Engineer: The target is a bacterial RNA methyltransferase, with this sequence: MPYDPGLAERLGAVVSRKSGMVEKKMFGGIGWMLNGNMCVGVYKDFLIIRVGEKKSASLSDEDGVRPMDITGKPMKGWLMVSPDGYEEDKALKNFGKAAVDFVKTLPEKE

The starting nanobody, numbered sequentially along its chain, is: QVQLQESGGGLVQPGGSLRLSCAASGFTFGNFWMNWVRQAPGEGREWVSSIDPDSDYIYYADSVKGRFTIARDNVKNTLYLLMDSLKSDDTAVYYCARTGFDLEREEFYFASWGQGTQVTVSS

Here is the predicted structure of the unmutated complex.
Amino acid sequence: MPYDPGLAERLGAVVSRKSGMVEKKMFGGIGWMLNGNMCVGVYKDFLIIRVGEKKSASLSDEDGVRPMDITGKPMKGWLMVSPDGYEEDKALKNFGKAAVDFVKTLPEKE
Amino acid sequence: QVQLQESGGGLVQPGGSLRLSCAASGFTFGNFWMNWVRQAPGEGREWVSSIDPDSDYIYYADSVKGRFTIARDNVKNTLYLLMDSLKSDDTAVYYCARTGFDLEREEFYFASWGQGTQVTVSS
């Protein structure tokens, strides 16, 4: 498995009930798209969240949180969270909610 | 122009060892997550191992854990795969690839590939 199936199962349980949420498997990871926009995902054992620039700044000091920089440079509005940051179910739910709250404001994609 | 050049493959007996190298140029190697991926004859590509820019996060496929070691040298812009206790099932072309995220499609992919180096494990 190129990504942590336990995290993927936990994350799906947090976000799958949201109307418009669709799971998308991809090489090296898995993502959940809300109305066509990527919302949350798993890459290896990192949680990926799209929370916008404002929320990214407020979450940056949380345990295990770092910029999403897989592309060779930080992606503004995106964060990666290591296992230490999402170990507790409460924390995982809060990260998931933060991403849903942001992405639901984005224009729908086809 | 991004270039990745694998080397170090060859023919080995079961239980043998090889060290693969991947020379990188045309991009800031030290900023990227790097990967080894292999493809056996008639099979799809199989992810083998990944390493982050600082070598703080290292991952292996279950099939190679305990036998393979990924490493990088960001001064020499080189990725390595140390392969021990080789089995016939390890026979494949081995590619190094950098991780990418396609912002338009919003999905992870392997952004660049080398030409591969052949590893053959035969008794």

Analyst: All structures and changes in binding here are computed predictions, not measurements.

Engineer: The first step is T99D, in the binder's CDR3. What happens?

Analyst: The modelled interface improves, and this design becomes the incumbent. Aspartate keeps threonine's hydrogen bond and packing with target Y43 but gives up contact with target I70, while binder R45 now meets target F27. A carboxylate may be a better acceptor for the tyrosine hydroxyl, though the contacts alone don't establish that.

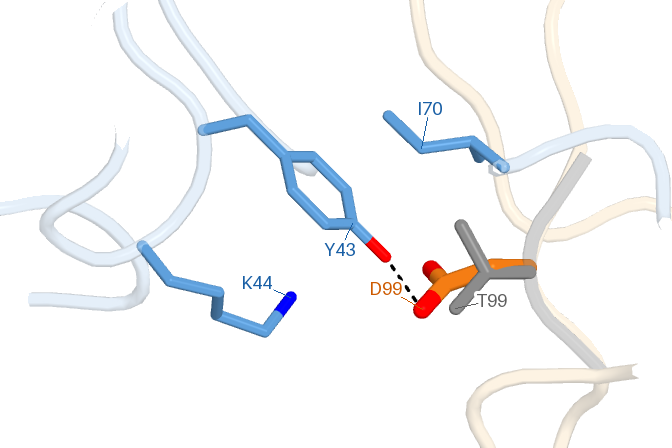
T99D with target Y43, K44 and I70, showing the old side chain in gray, the new one in orange and target residues in blue. Only one of the repeated predictions is pictured each time, with dashes for its possible hydrogen bonds; the description keeps to bonds found in a majority of the models.

Engineer: With D99 carried forward, what about S50P in CDR2?

Analyst: It scores below the incumbent. Serine only grazes target K44, and proline rests against it, but binder N31 loses its hydrogen bond to the target G72 backbone, and binder W33 and R45 lose target Y43 and F27, respectively. Proline's constrained backbone may shift its neighbours.

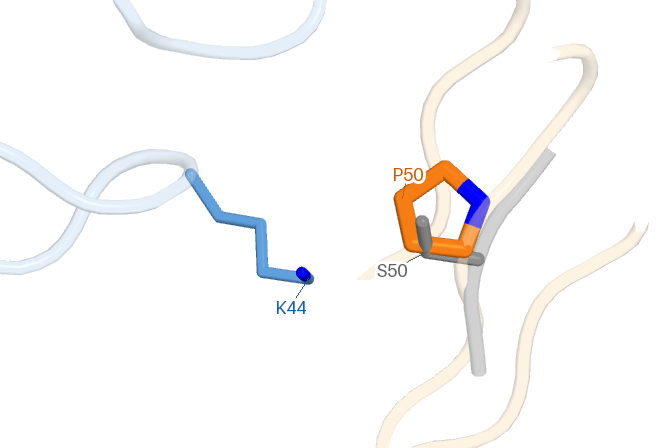
S50P beside target K44.

Engineer: What does D99F do in CDR3?

Analyst: That design is predicted to bind far more weakly. It has no reliable pose, so its contacts can't be described. Phenylalanine cannot reproduce aspartate's hydrogen bond to target Y43, and its ring may be too large for the site.

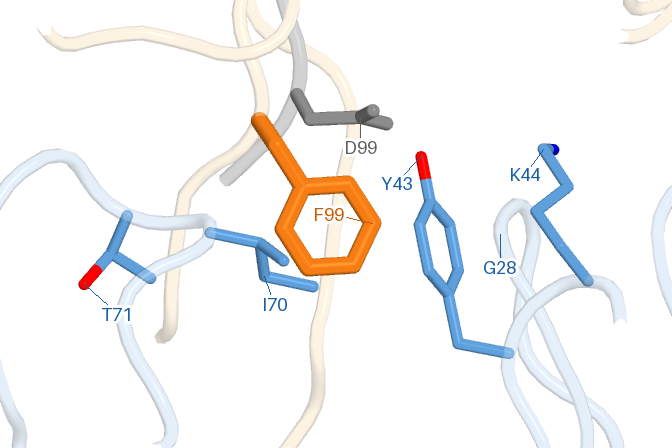
D99F with target G28, Y43, K44, I70 and T71.

Engineer: And F32L/S50Y/D99Y, one replacement in each CDR?

Analyst: The modelled interface deteriorates sharply. Leucine loosens the packing that binder F32 has with target T71 and G72. Binder Y50 lies against target Y43 and K44, while Y99 keeps the hydrogen bond to target Y43 and adds target I70 and T71. Other contacts come and go, with binder W47 losing target M1, for example. The tyrosines may crowd the interface, but no single replacement can be blamed.

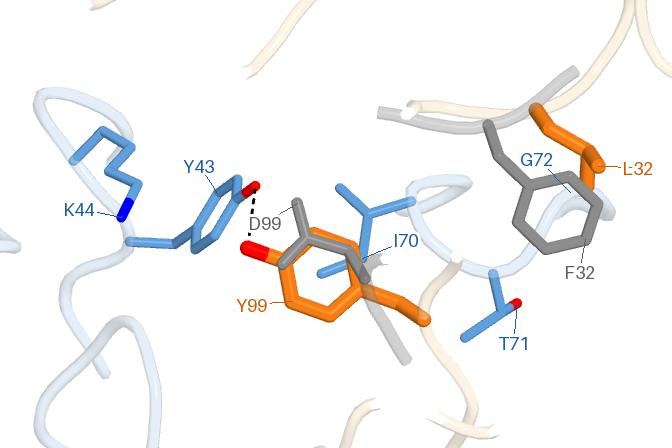
D99Y and F32L with target Y43, K44, I70, T71 and G72.

Engineer: How does F108Q fare, further along CDR3?

Analyst: It scores far below the incumbent. Binder F108 sits in a largely hydrophobic pocket that includes target M26, M38, Y43, I48, M68 and I70. With glutamine, the binder can't be placed with confidence. A flexible polar amide is presumably a poor substitute for a ring among those side chains.

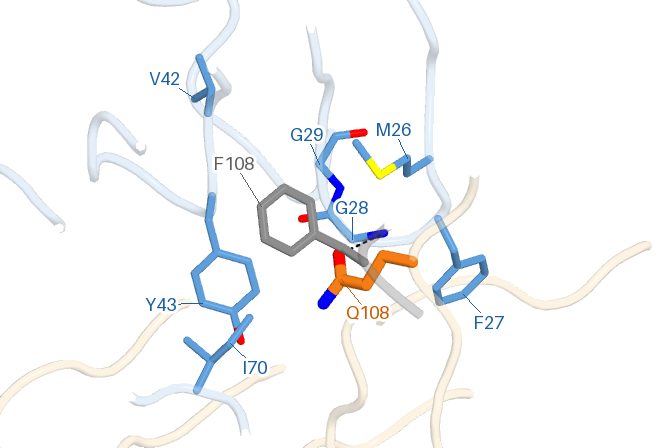
F108Q among target M26, F27, G28, G29, V42, Y43 and I70.

Engineer: What about F101L in the same loop?

Analyst: Predicted binding is much weaker. Phenylalanine spans target M38, M68, M75 and W78, whereas leucine holds only M75. Binder N31 also loses its hydrogen bond. Being hydrophobic is apparently not enough here: the broad ring seems needed to bridge the methionines and the tryptophan.

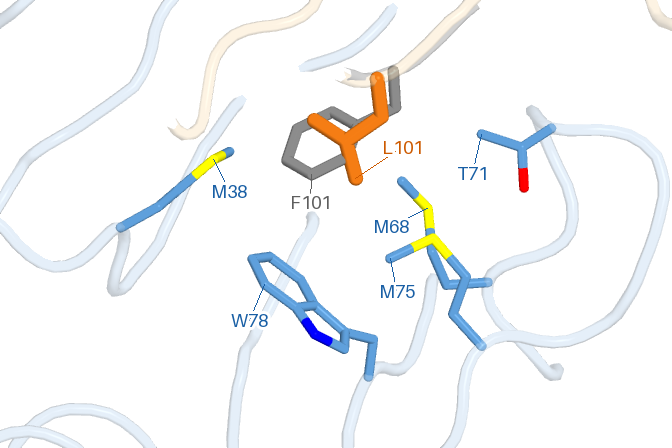
F101L with target M38, M68, T71, M75 and W78.

Engineer: What comes of F32M/Y57N/F110L, in CDR1, CDR2 and CDR3 respectively?

Analyst: It scores about level with the incumbent, which stays. Methionine keeps target T71 but loses G72, asparagine still meets target F46, and leucine still meets target F27, although binder R45 no longer does. These positions seem to tolerate losing their rings, at least in this combination.

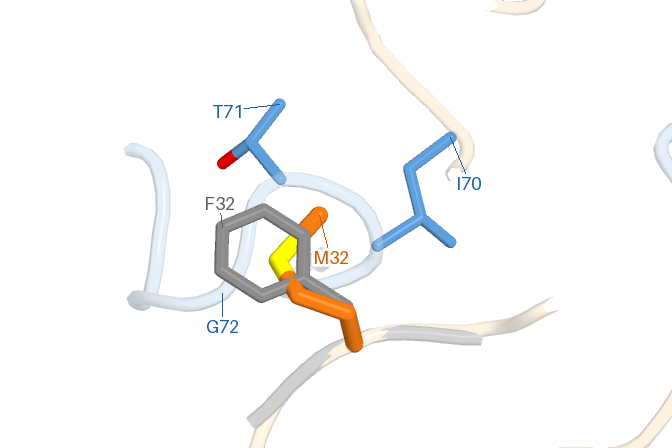
F32M beside target I70, T71 and G72.

Engineer: And S50W in CDR2?

Analyst: The modelled interface deteriorates. Tryptophan reaches target Y43, K44 and F46, where serine only brushes K44, and binder N35 gains a hydrogen bond to that lysine. However, binder W33 loses target Y43, binder W47 loses target M1, and binder N31 loses its hydrogen bond. As with proline, local packing seems to come at the neighbours' expense.

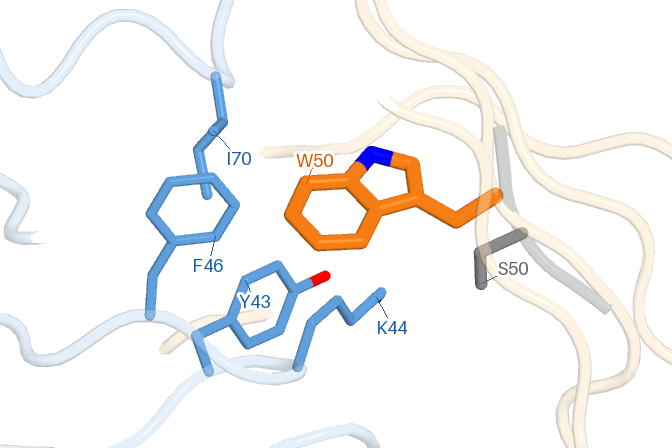
S50W with target Y43, K44, F46 and I70.

Engineer: The next step is N31R/D99T/G100L, across CDR1 and CDR3. How does it compare?

Analyst: It is predicted to bind much more weakly. Arginine stays against target G72 without asparagine's hydrogen bond, and threonine restores the starting contacts at 99. Leucine skims target T71, where glycine skims I70, and binder F108 loses target M38. Undoing T99D probably costs something, and leucine may disturb the loop, but this step doesn't separate the effects.

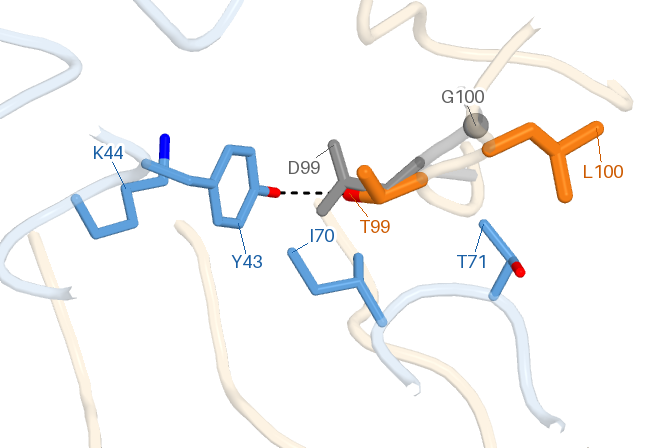
D99T and G100L with target Y43, K44, I70 and T71.

Engineer: What about G100S/L103P/E106G, all in CDR3?

Analyst: This design is predicted to bind more tightly and becomes the incumbent. Proline settles against target M75 and W78, where leucine only grazes M75 and K109, and binder F101 gains target I70. Serine, like the glycine before it, makes little contact. Glycine at 106 gives up glutamate's salt bridges to target R50 and K109 and its hydrogen bond and packing with target M38, and binder E107 loses target M26. A better-fitting loop may outweigh those losses, but the credit belongs to the replacements together.

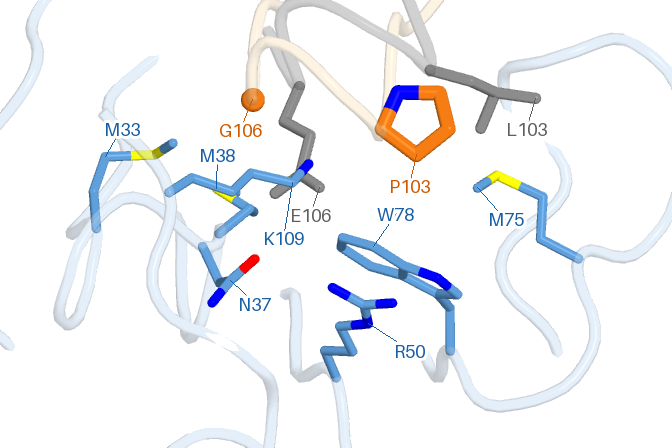
E106G and L103P with target M33, N37, M38, R50, M75, W78 and K109.

Engineer: On that background, what does N31R do alone in CDR1?

Analyst: Predicted binding is essentially unchanged, so N31 stays. Arginine keeps the packing against target G72 and drops the hydrogen bond to its backbone. That bond therefore seems to matter little, and its loss is an unlikely explanation for the earlier setbacks.

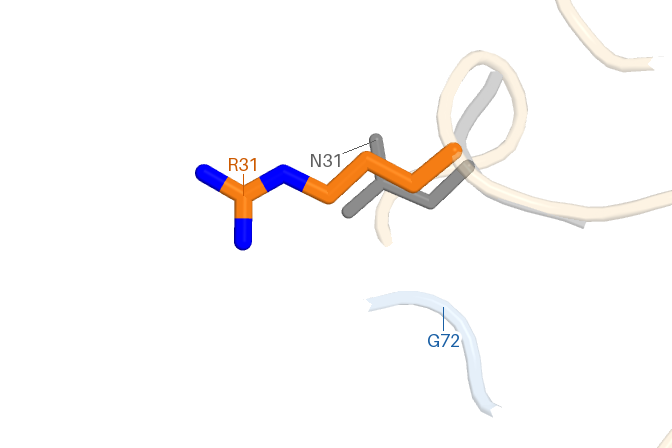
N31R beside target G72.

Engineer: And G106F in CDR3?

Analyst: It falls far below the incumbent. Glycine lightly touches target K24, M26, M33 and M38, while phenylalanine presses against target M26, I30, G31, M38 and G41. Meanwhile binder W47, S50 and D99 lose their packing with target F27, K44 and Y43, respectively. The ring may wedge in and lever the rest of the binder away.

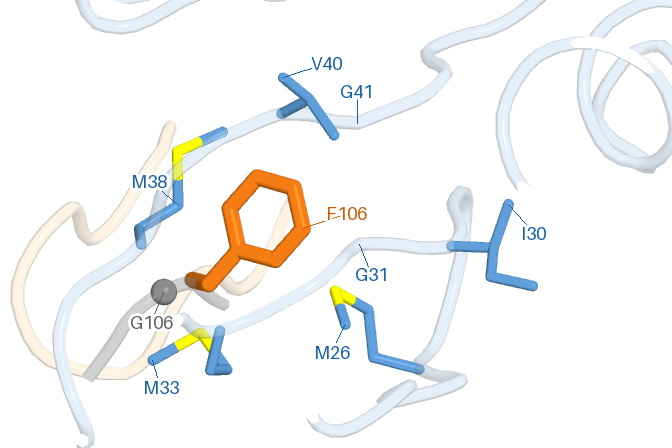
G106F among target M26, I30, G31, M33, M38, V40 and G41.

Engineer: How does Y57A in CDR2 turn out?

Analyst: The design is expected to bind more weakly. Alanine still contacts target F46, and binder D52 gains a salt bridge to target R66, so the contacts don't readily explain it. Perhaps a methyl group covers less of F46 than tyrosine does, or than the asparagine tolerated earlier.

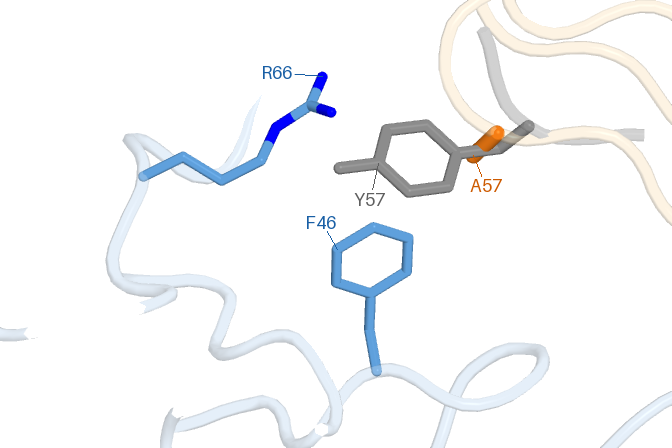
Y57A with target F46 and R66.

Engineer: What happens with Y57R/E104R/G106R, in CDR2 and CDR3?

Analyst: The modelled interface deteriorates greatly. Binder R57 keeps target F46 but brings a positive charge close to target R66. Binder R104 loses glutamate's salt bridge and backbone hydrogen bond to target K109. Binder R106 gains packing with target M33 and hydrogen bonds to target K24, G36 and E110, and binder D99 pairs with target K44, yet these don't compensate. Repulsion, the lost salt bridge and bulk at 106 are all plausible causes.

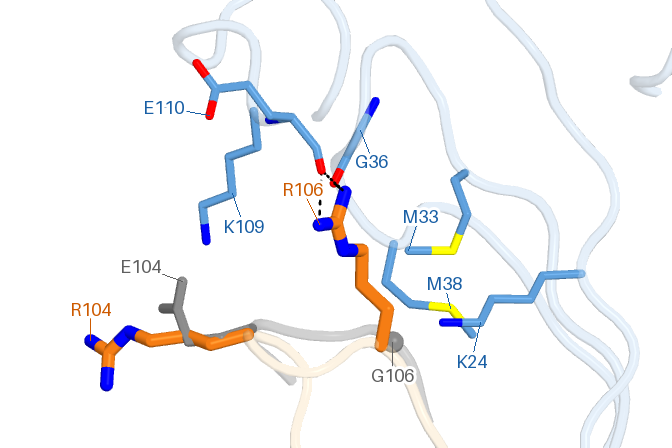
G106R and E104R with target K24, M33, G36, M38, K109 and E110.

Engineer: What about F108L in CDR3?

Analyst: It scores below the incumbent. Leucine retains target M26, Y43 and I70 but misses G28, G29, M38 and I48, and binder P103 loses target W78. The drop is milder than with glutamine on the earlier incumbent, which suggests that a smaller hydrophobic side chain partly satisfies this pocket.

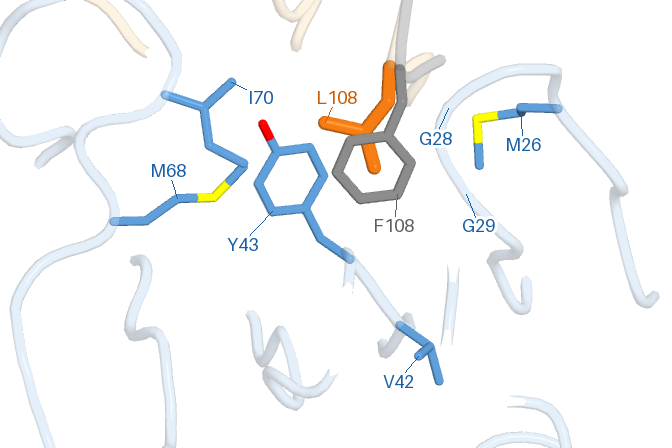
F108L among target M26, G28, G29, V42, Y43, M68 and I70.

Engineer: And N35I/Y59T/S100L, one in each CDR?

Analyst: Predicted binding is far weaker, and no dependable pose emerges. In the incumbent, binder Y59 lies against target K44 and D45 and hydrogen bonds to D45. Binder N35 only brushes target K44, as binder S100 does target I70 and T71. Shortening Y59 could matter, but so could the other replacements, and leucine at 100 also appears in an earlier large drop.

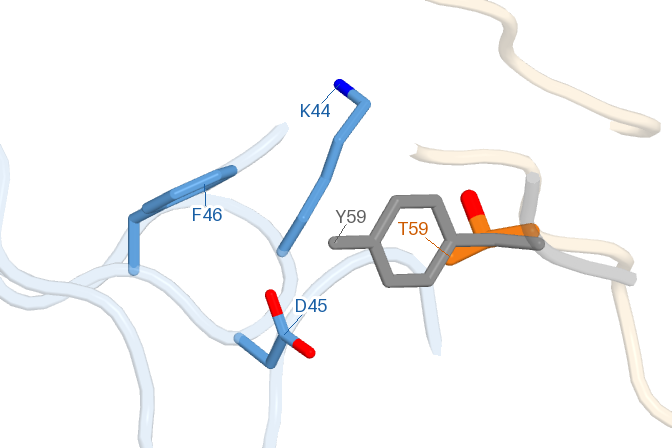
Y59T with target K44, D45 and F46.

Engineer: Which design is best overall?

Analyst: The one carrying T99D/G100S/L103P/E106G. It is predicted to bind far more tightly than the starting nanobody, with moderate confidence in the modelled interface. Its sequence is: QVQLQESGGGLVQPGGSLRLSCAASGFTFGNFWMNWVRQAPGEGREWVSSIDPDSDYIYYADSVKGRFTIARDNVKNTLYLLMDSLKSDDTAVYYCARDSFDPERGEFYFASWGQGTQVTVSS

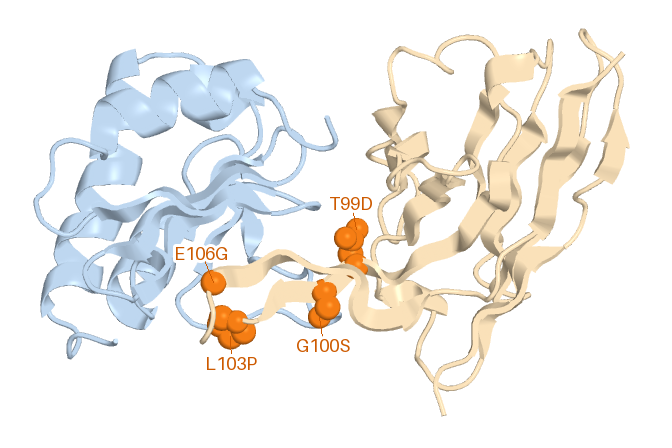
The final complex, with the target in pale blue, the binder in pale orange and the side chains changed by T99D/G100S/L103P/E106G as orange spheres.

Engineer: So what does this target want from a binder?

Analyst: The predictions favor aromatic rings at binder 101 and 108, set into the target's methionine-rich surface. F101 bridges target M38, M68, I70, M75 and W78, and F108 fills the pocket around target M26, Y43 and I48. Leucine falls short at both. At binder 99 they favor a small hydrogen-bonding partner for target Y43, with aspartate ahead of threonine. Binder S100, P103 and G106 are favored as a set.

Around that core, binder E104 and E107 pair with target K109 and K24, and binder Y59 hydrogen bonds to target D45, though none of these is tested alone. Binder 57 appears to need more than alanine against target F46. Binder 31 accepts arginine, and 32 and 110 accept other hydrophobic side chains in one combination.

The predictions disfavor phenylalanine at binder 99 or 106 and proline or tryptophan at 50. Less certainly, they disfavor leucine at 100 and positive charges facing target R66 or K109. At binder 50 and 106 they favor staying small, since the large rings tried there alone gain local contacts while costing established ones elsewhere.